The nanobody in this study covered a mostly strand-and-loop surface of a DUF2203 family protein from Chloroflexota, where hydrophobic side chains lay among charged ones near the N-terminus. All structures and changes in binding were predicted computationally, and none was confirmed by measurement.

Target sequence: MPAKFFTVEEANALLPEIEPLMLSLQRLNQELLEVRGRMAAWQWKARANGHLAMPDLEADARRARELAEEVQALVRRVEALGCEVKDLDLGLVDFPALRNGRPVYLCWRLGEPQVAYWHELDTGFAGRRPIDW

Starting nanobody: QVQLQESGGGLVQAGGSLRLSCKASGIIISIHYMTWYRQAPGKERELVALITPGGFPRTVDSVKGRFTISRDNVQNTVYLEMNNLKPEDTAVYYCNAIRKGRKEEYWGQGTQVTVSS

Structure prediction before any mutation:
Amino acid sequence: MPAKFFTVEEANALLPEIEPLMLSLQRLNQELLEVRGRMAAWQWKARANGHLAMPDLEADARRARELAEEVQALVRRVEALGCEVKDLDLGLVDFPALRNGRPVYLCWRLGEPQVAYWHELDTGFAGRRPIDW
Amino acid sequence: QVQLQESGGGLVQAGGSLRLSCKASGIIISIHYMTWYRQAPGKERELVALITPGGFPRTVDSVKGRFTISRDNVQNTVYLEMNNLKPEDTAVYYCNAIRKGRKEEYWGQGTQVTVSS
């Protein structure tokens, strides 16, 4: 992955490539959570009832593995552009940057039309502030 | 007491190599952003390279492909491997630590790197 610090313009230029990937990641992550929820429910029912054959659990286990692999592959694609995926539900991406010669993150999430915020290394999304450079 | 102790500086001919070390005590480097800065005479201090708590290195464009930041969490030490050194790399190199999740920043005393033409 590129090991660089981004300008605001460079980060914004990647959004057309990043946004569809993050939309896919958000959707796949939601499906993965649903599948894992069904698997947990099946395991509880099987323990309570003593059932030995669980073909729905095996299908869900296979689907969960497929989804996890797809999520990992898409995260790698986004991060190969030099940014960092921080939250799949919010669709949150951070770009390493410099502000007055100091390391910070530029911050973008799904639904935002452009990279418009930054935060300190130590504060994350909750501490983000409008870009002022 | 937190201490960052840089070592490995010195005089080297252009095209040569050096490896800087920053040994940390009083902190755990794997939960900090560890950074190398440099300051040449008459110039402002500038960032050179950073390694995140997760172990992901970043470098500025002026040293890309020549400098590599790495770390050893067991020895609690951060390294800067500098290859193909140029006279413009001459500076005092400083180690810096910023704690993830807390407003704590620490600086080392620096180590001199001098690259002769």

Residues were numbered sequentially along each chain, without an antibody scheme, and belong to the binder unless marked as the target's. Each design was built on and compared with the best so far, termed the template.

## Design 1: L50Y/T59R

The L50Y/T59R variant was predicted to bind much less strongly and had no reliable pose. In CDR2, L50 had rested against target P103, while the backbone of T59 hydrogen-bonded to that of target A3. Either larger side chain may have crowded the interface.

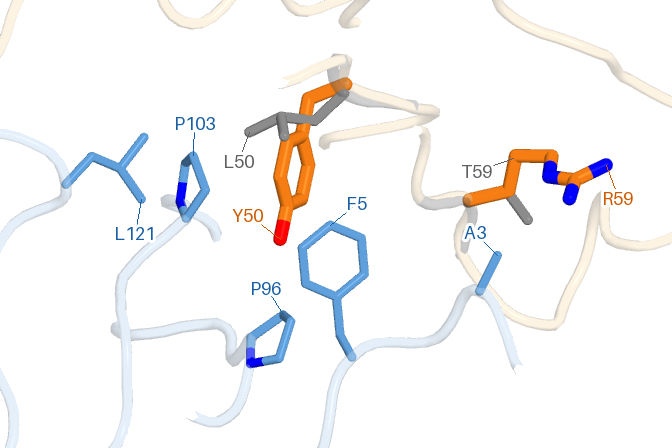
L50Y/T59R overlaid on the earlier pose near target A3, F5 and P103, with old side chains gray, new ones orange and target residues blue. These views use one predicted model apiece and draw its polar contacts as dashes; a bond that most other predictions lack is treated as absent in the text.

## Design 2: Y33D

With Y33D applied, predicted binding fell steeply, and the complex could not be modelled confidently. The CDR1 tyrosine had lain against target Y105 and L121, a largely nonpolar patch that a short, charged aspartate was presumably ill suited to cover.

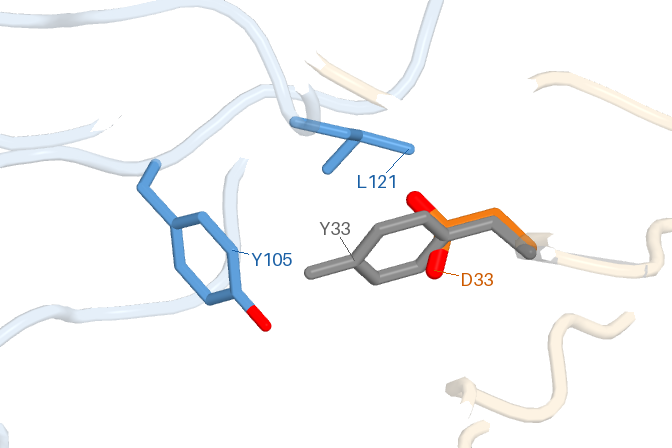
Y33D overlaid on the earlier pose beside target Y105 and L121.

## Design 3: K103T

The computed affinity of K103T marked a large decline from the template, again with an uncertain pose. K103, in CDR3, had only grazed target D122. Attraction between their opposite charges may have mattered, but so slight a contact did not explain the result.

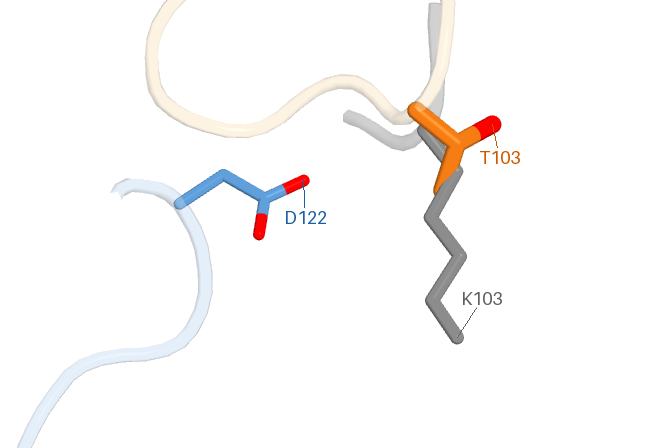
K103T near target D122.

## Design 4: G54R

The G54R variant was predicted to bind more strongly, and it became the template. G54, in CDR2, had made no lasting contact, whereas arginine reached target E79 to form a salt bridge, the likely source of the gain. Nearby, F56 exchanged its contact with target M1 for one with target E84.

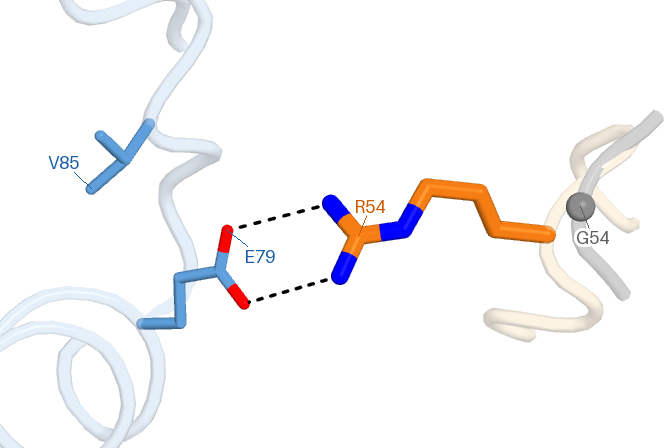
G54R with target E79 and V85.

## Design 5: R58L/I98W/R99Y

Introducing R58L/I98W/R99Y sharply lowered predicted binding and left no dependable pose. R58, in CDR2, had lain across target A3, F5 and P96, hydrogen-bonded to the backbone of target G82 and formed a salt bridge with target E84. Leucine could supply neither polar interaction. However, the design also placed bulky aromatics at two CDR3 positions that had scarcely met the target, so the cause remained open.

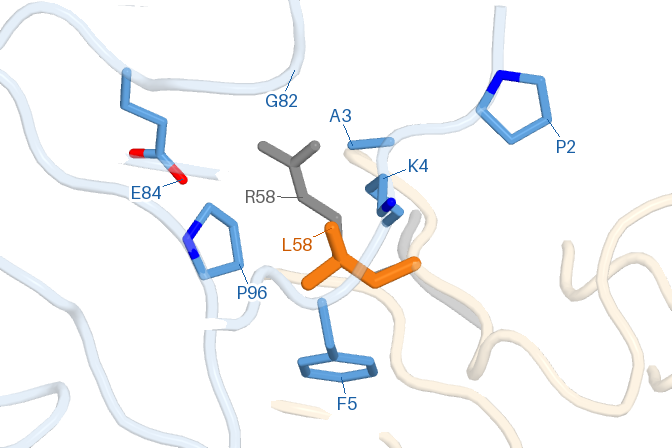
R58L among target A3, F5, G82, E84 and P96.

## Design 6: Y33F/R102K/K103L

For Y33F/R102K/K103L, modelled affinity dropped far below the template's. Phenylalanine still packed against target Y105 and L121 but lacked the hydrogen bond that Y33 made to target Y105 in this template. Both CDR3 positions remained marginal to target D122, although K103L removed a positive charge near it. These effects could not be separated.

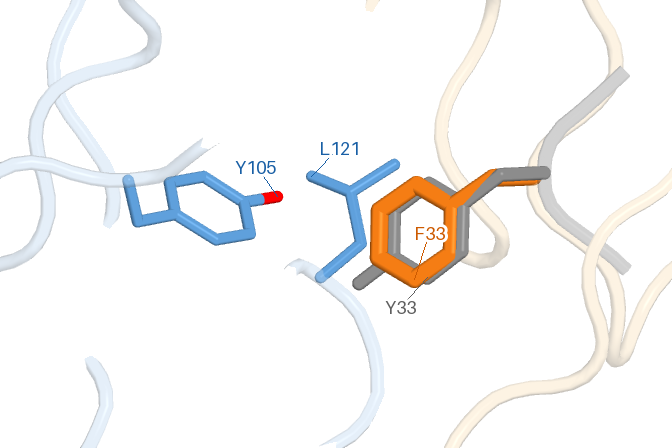
Y33F beside target Y105 and L121.

## Design 7: Y33K/R54K/F56M

The Y33K/R54K/F56M variant was expected to bind far less strongly, and its placement was uncertain. Flexible chains replaced the rings that had met target Y105 and L121 (Y33) and target E84 (F56). Lysine retained the charge at position 54, but may have reached target E79 less readily than arginine.

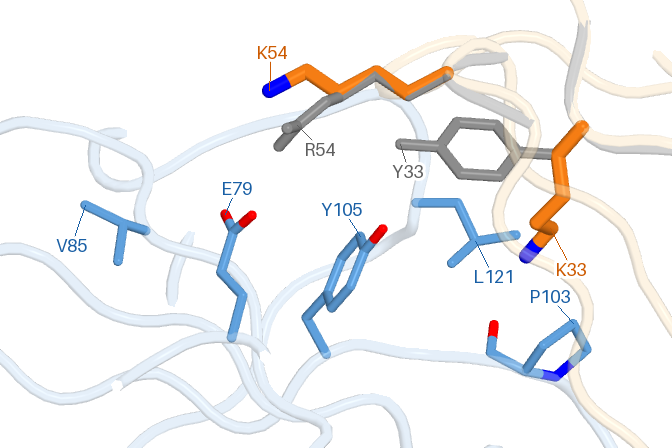
Y33K/R54K overlaid on the earlier pose near target E79, Y105 and L121.

## Design 8: L50I/G101N

When L50I/G101N was applied, predicted binding went down. I50 added target F5 to its contact with target P103, and I98 met target D122. However, N101 lost the backbone hydrogen bond from G101 to target D122, perhaps because that CDR3 conformation required glycine's flexibility. T59 also lost its bond to target A3, and framework V60 its contact with target F5.

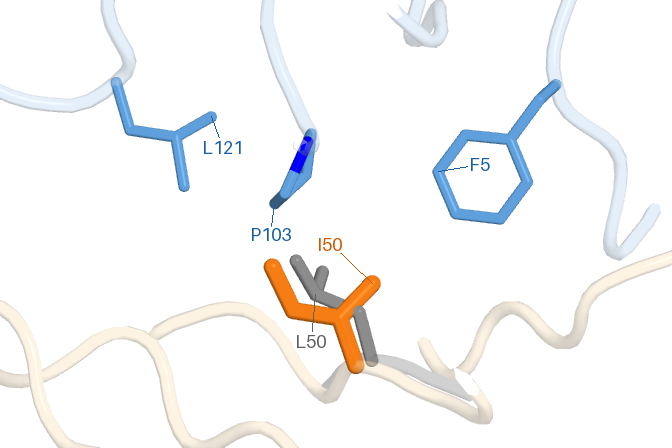
L50I with target F5, P103 and L121.

## Design 9: I29V/F56L/R58V

Computed affinity for I29V/F56L/R58V improved on the template, and all three edits were carried forward. L56 reached target A3 and P96 as well as E84. V58 gave up arginine's polar interactions, but kept its packing and added target K4. T52 now packed against and hydrogen-bonded to target E84, while L50 shifted from target P103 to F5. Position 29, in CDR1, stayed off the interface. The smaller aliphatic residues may together have let CDR2 settle closer, and the R58 salt bridge was evidently dispensable in this combination.

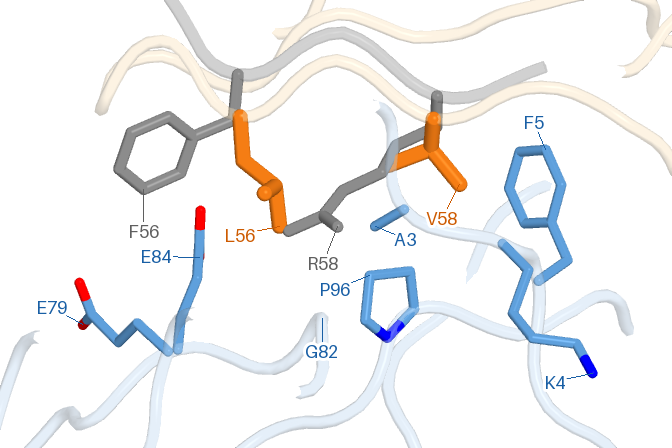
F56L/R58V among target A3, K4, F5, E84 and P96.

## Design 10: Y33H

The Y33H variant was predicted to bind much more weakly and yielded no trustworthy pose. Histidine retained a ring capable of hydrogen bonding, but it was smaller and more polar than tyrosine and presumably covered target Y105 and L121 poorly.

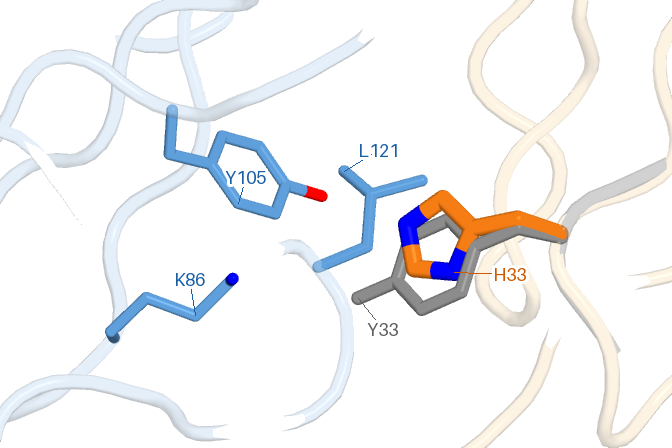
Y33H overlaid on the earlier pose near target K86, Y105 and L121.

## Design 11: L56V/V58A/G101S

Applying L56V/V58A/G101S reduced predicted binding severely and left the pose unresolved. Shortening both CDR2 side chains may have left a gap over target A3, F5 and P96. Serine also replaced the glycine whose backbone had bonded to target D122, offering a second possible cause.

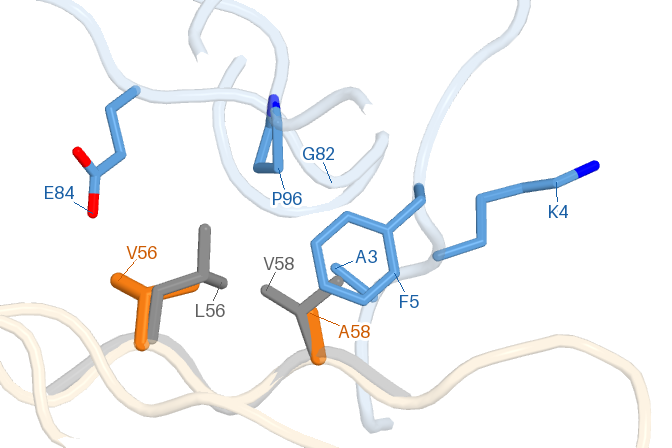
L56V/V58A overlaid on the earlier pose near target A3, F5, E84 and P96.

## Design 12: Y33K/L56F

The predicted affinity of Y33K/L56F showed a steep decline, with no credible pose. Lysine again replaced the ring against target Y105 and L121. Phenylalanine had been accommodated at position 56 earlier, making Y33K the likelier cause, although the ring may have fitted less well beside V58.

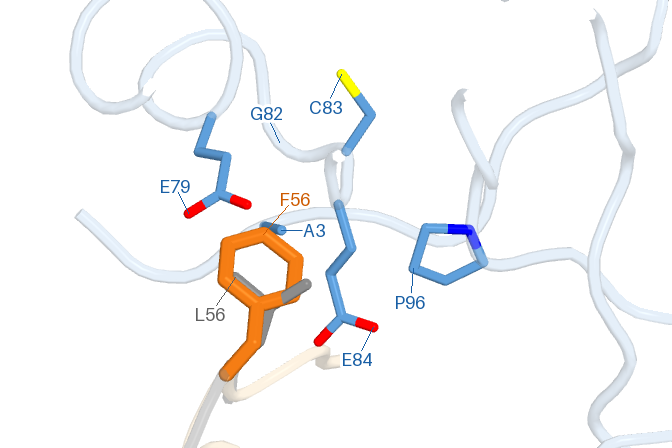
L56F overlaid on the earlier pose near target A3, E84 and P96.

## Design 13: I28S/T59I

The I28S/T59I variant was expected to bind more tightly and was adopted as the template. I59 preserved the backbone hydrogen bond to target A3 and added packing against target P2, whose ring suited a nonpolar neighbor. Position 28, in CDR1, made no stable contact before or after, so T59I was the more plausible contributor, although it was not tested alone.

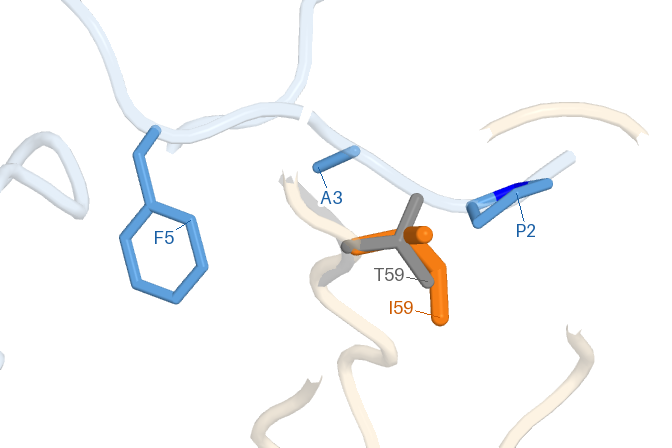
T59I with target P2, A3 and F5.

## Design 14: Y33F

With Y33F alone, predicted binding stayed about flat, and the template was retained. Phenylalanine lost the hydrogen bond to target Y105 but maintained packing against target Y105 and L121. The ring thus appeared to matter more than the hydroxyl. This also cast suspicion on the CDR3 edits in design 6, although that template was different.

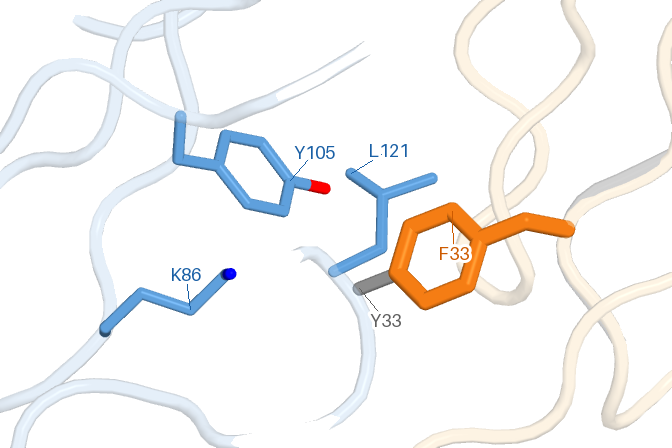
Y33F near target K86, Y105 and L121.

## Design 15: T52S/R54S/L56I

Modelled affinity for T52S/R54S/L56I fell well short of the template's. R54 had by now supplemented its salt bridge to target E79 with packing on target E84 and K86 and a hydrogen bond to the backbone of target V85. Serine kept none of these. S52 lost its hold on target E84, and I56 no longer reached target A3. Elsewhere, Y33 lost its hydrogen bond and L50 slid back from target F5 to P103, consistent with a general loosening of CDR2.

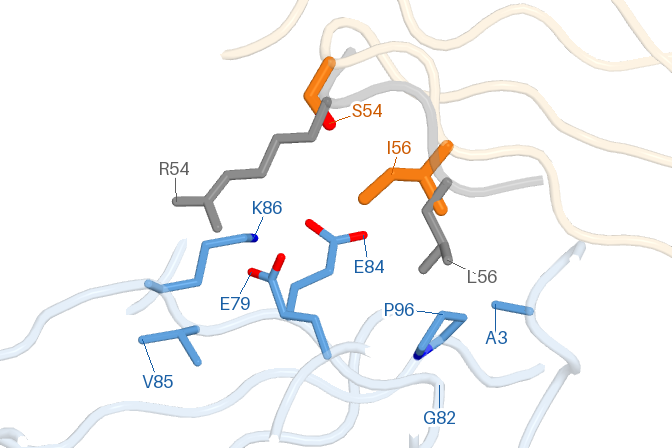
R54S/L56I among target A3, E79, E84, V85 and K86.

## Design 16: I59T/K100V/R102E

The I59T/K100V/R102E variant was predicted to bind less strongly. Threonine kept the backbone bond to target A3 but lost the packing against target P2. Both CDR3 positions remained peripheral, although removing one positive charge and reversing another near target D122 may have added to the loss.

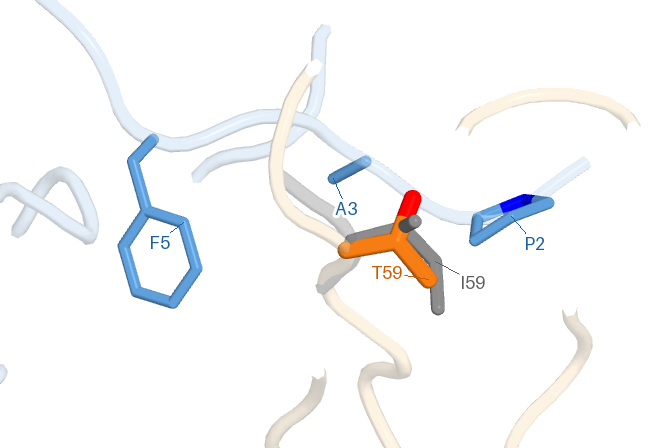
I59T with target P2, A3 and F5.

## The resulting interface

Design 13 was the best overall, carrying I28S/I29V/G54R/F56L/R58V/T59I. It had a confidently modelled interface and was predicted to bind far better than the starting nanobody.

Final sequence: QVQLQESGGGLVQAGGSLRLSCKASGISVSIHYMTWYRQAPGKERELVALITPRGLPVIVDSVKGRFTISRDNVQNTVYLEMNNLKPEDTAVYYCNAIRKGRKEEYWGQGTQVTVSS

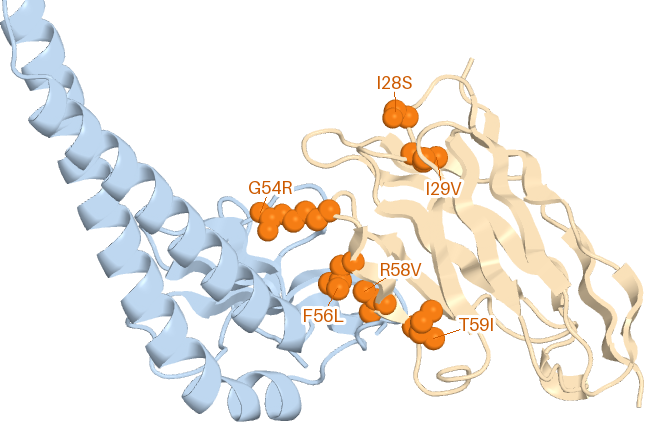
The final complex, with the target pale blue, the binder pale orange and side chains differing from the start as orange spheres.

The predictions favored an interface carried mainly by CDR2. Moderately sized aliphatic residues, L50, L56, V58 and I59, covered the target's N-terminal segment and P96, while the backbones of P57 and I59 bonded to target A3. The adjoining acidic area suited arginine at position 54, for target E79, and threonine at 52, for target E84. Position 33 called for tyrosine or phenylalanine against target Y105 and L121. Framework L47 and V60 packed on target F5, and E105 paired with target R102, although none of these was varied.

The predictions disfavored charged residues or histidine at position 33, and combinations that shortened R54 or trimmed L56 and V58 further. Every design that replaced G101 or removed positive charge from CDR3 also fared worse, though only K103T was tested alone. Retaining that glycine and the basic residues near target D122 was therefore the safer choice.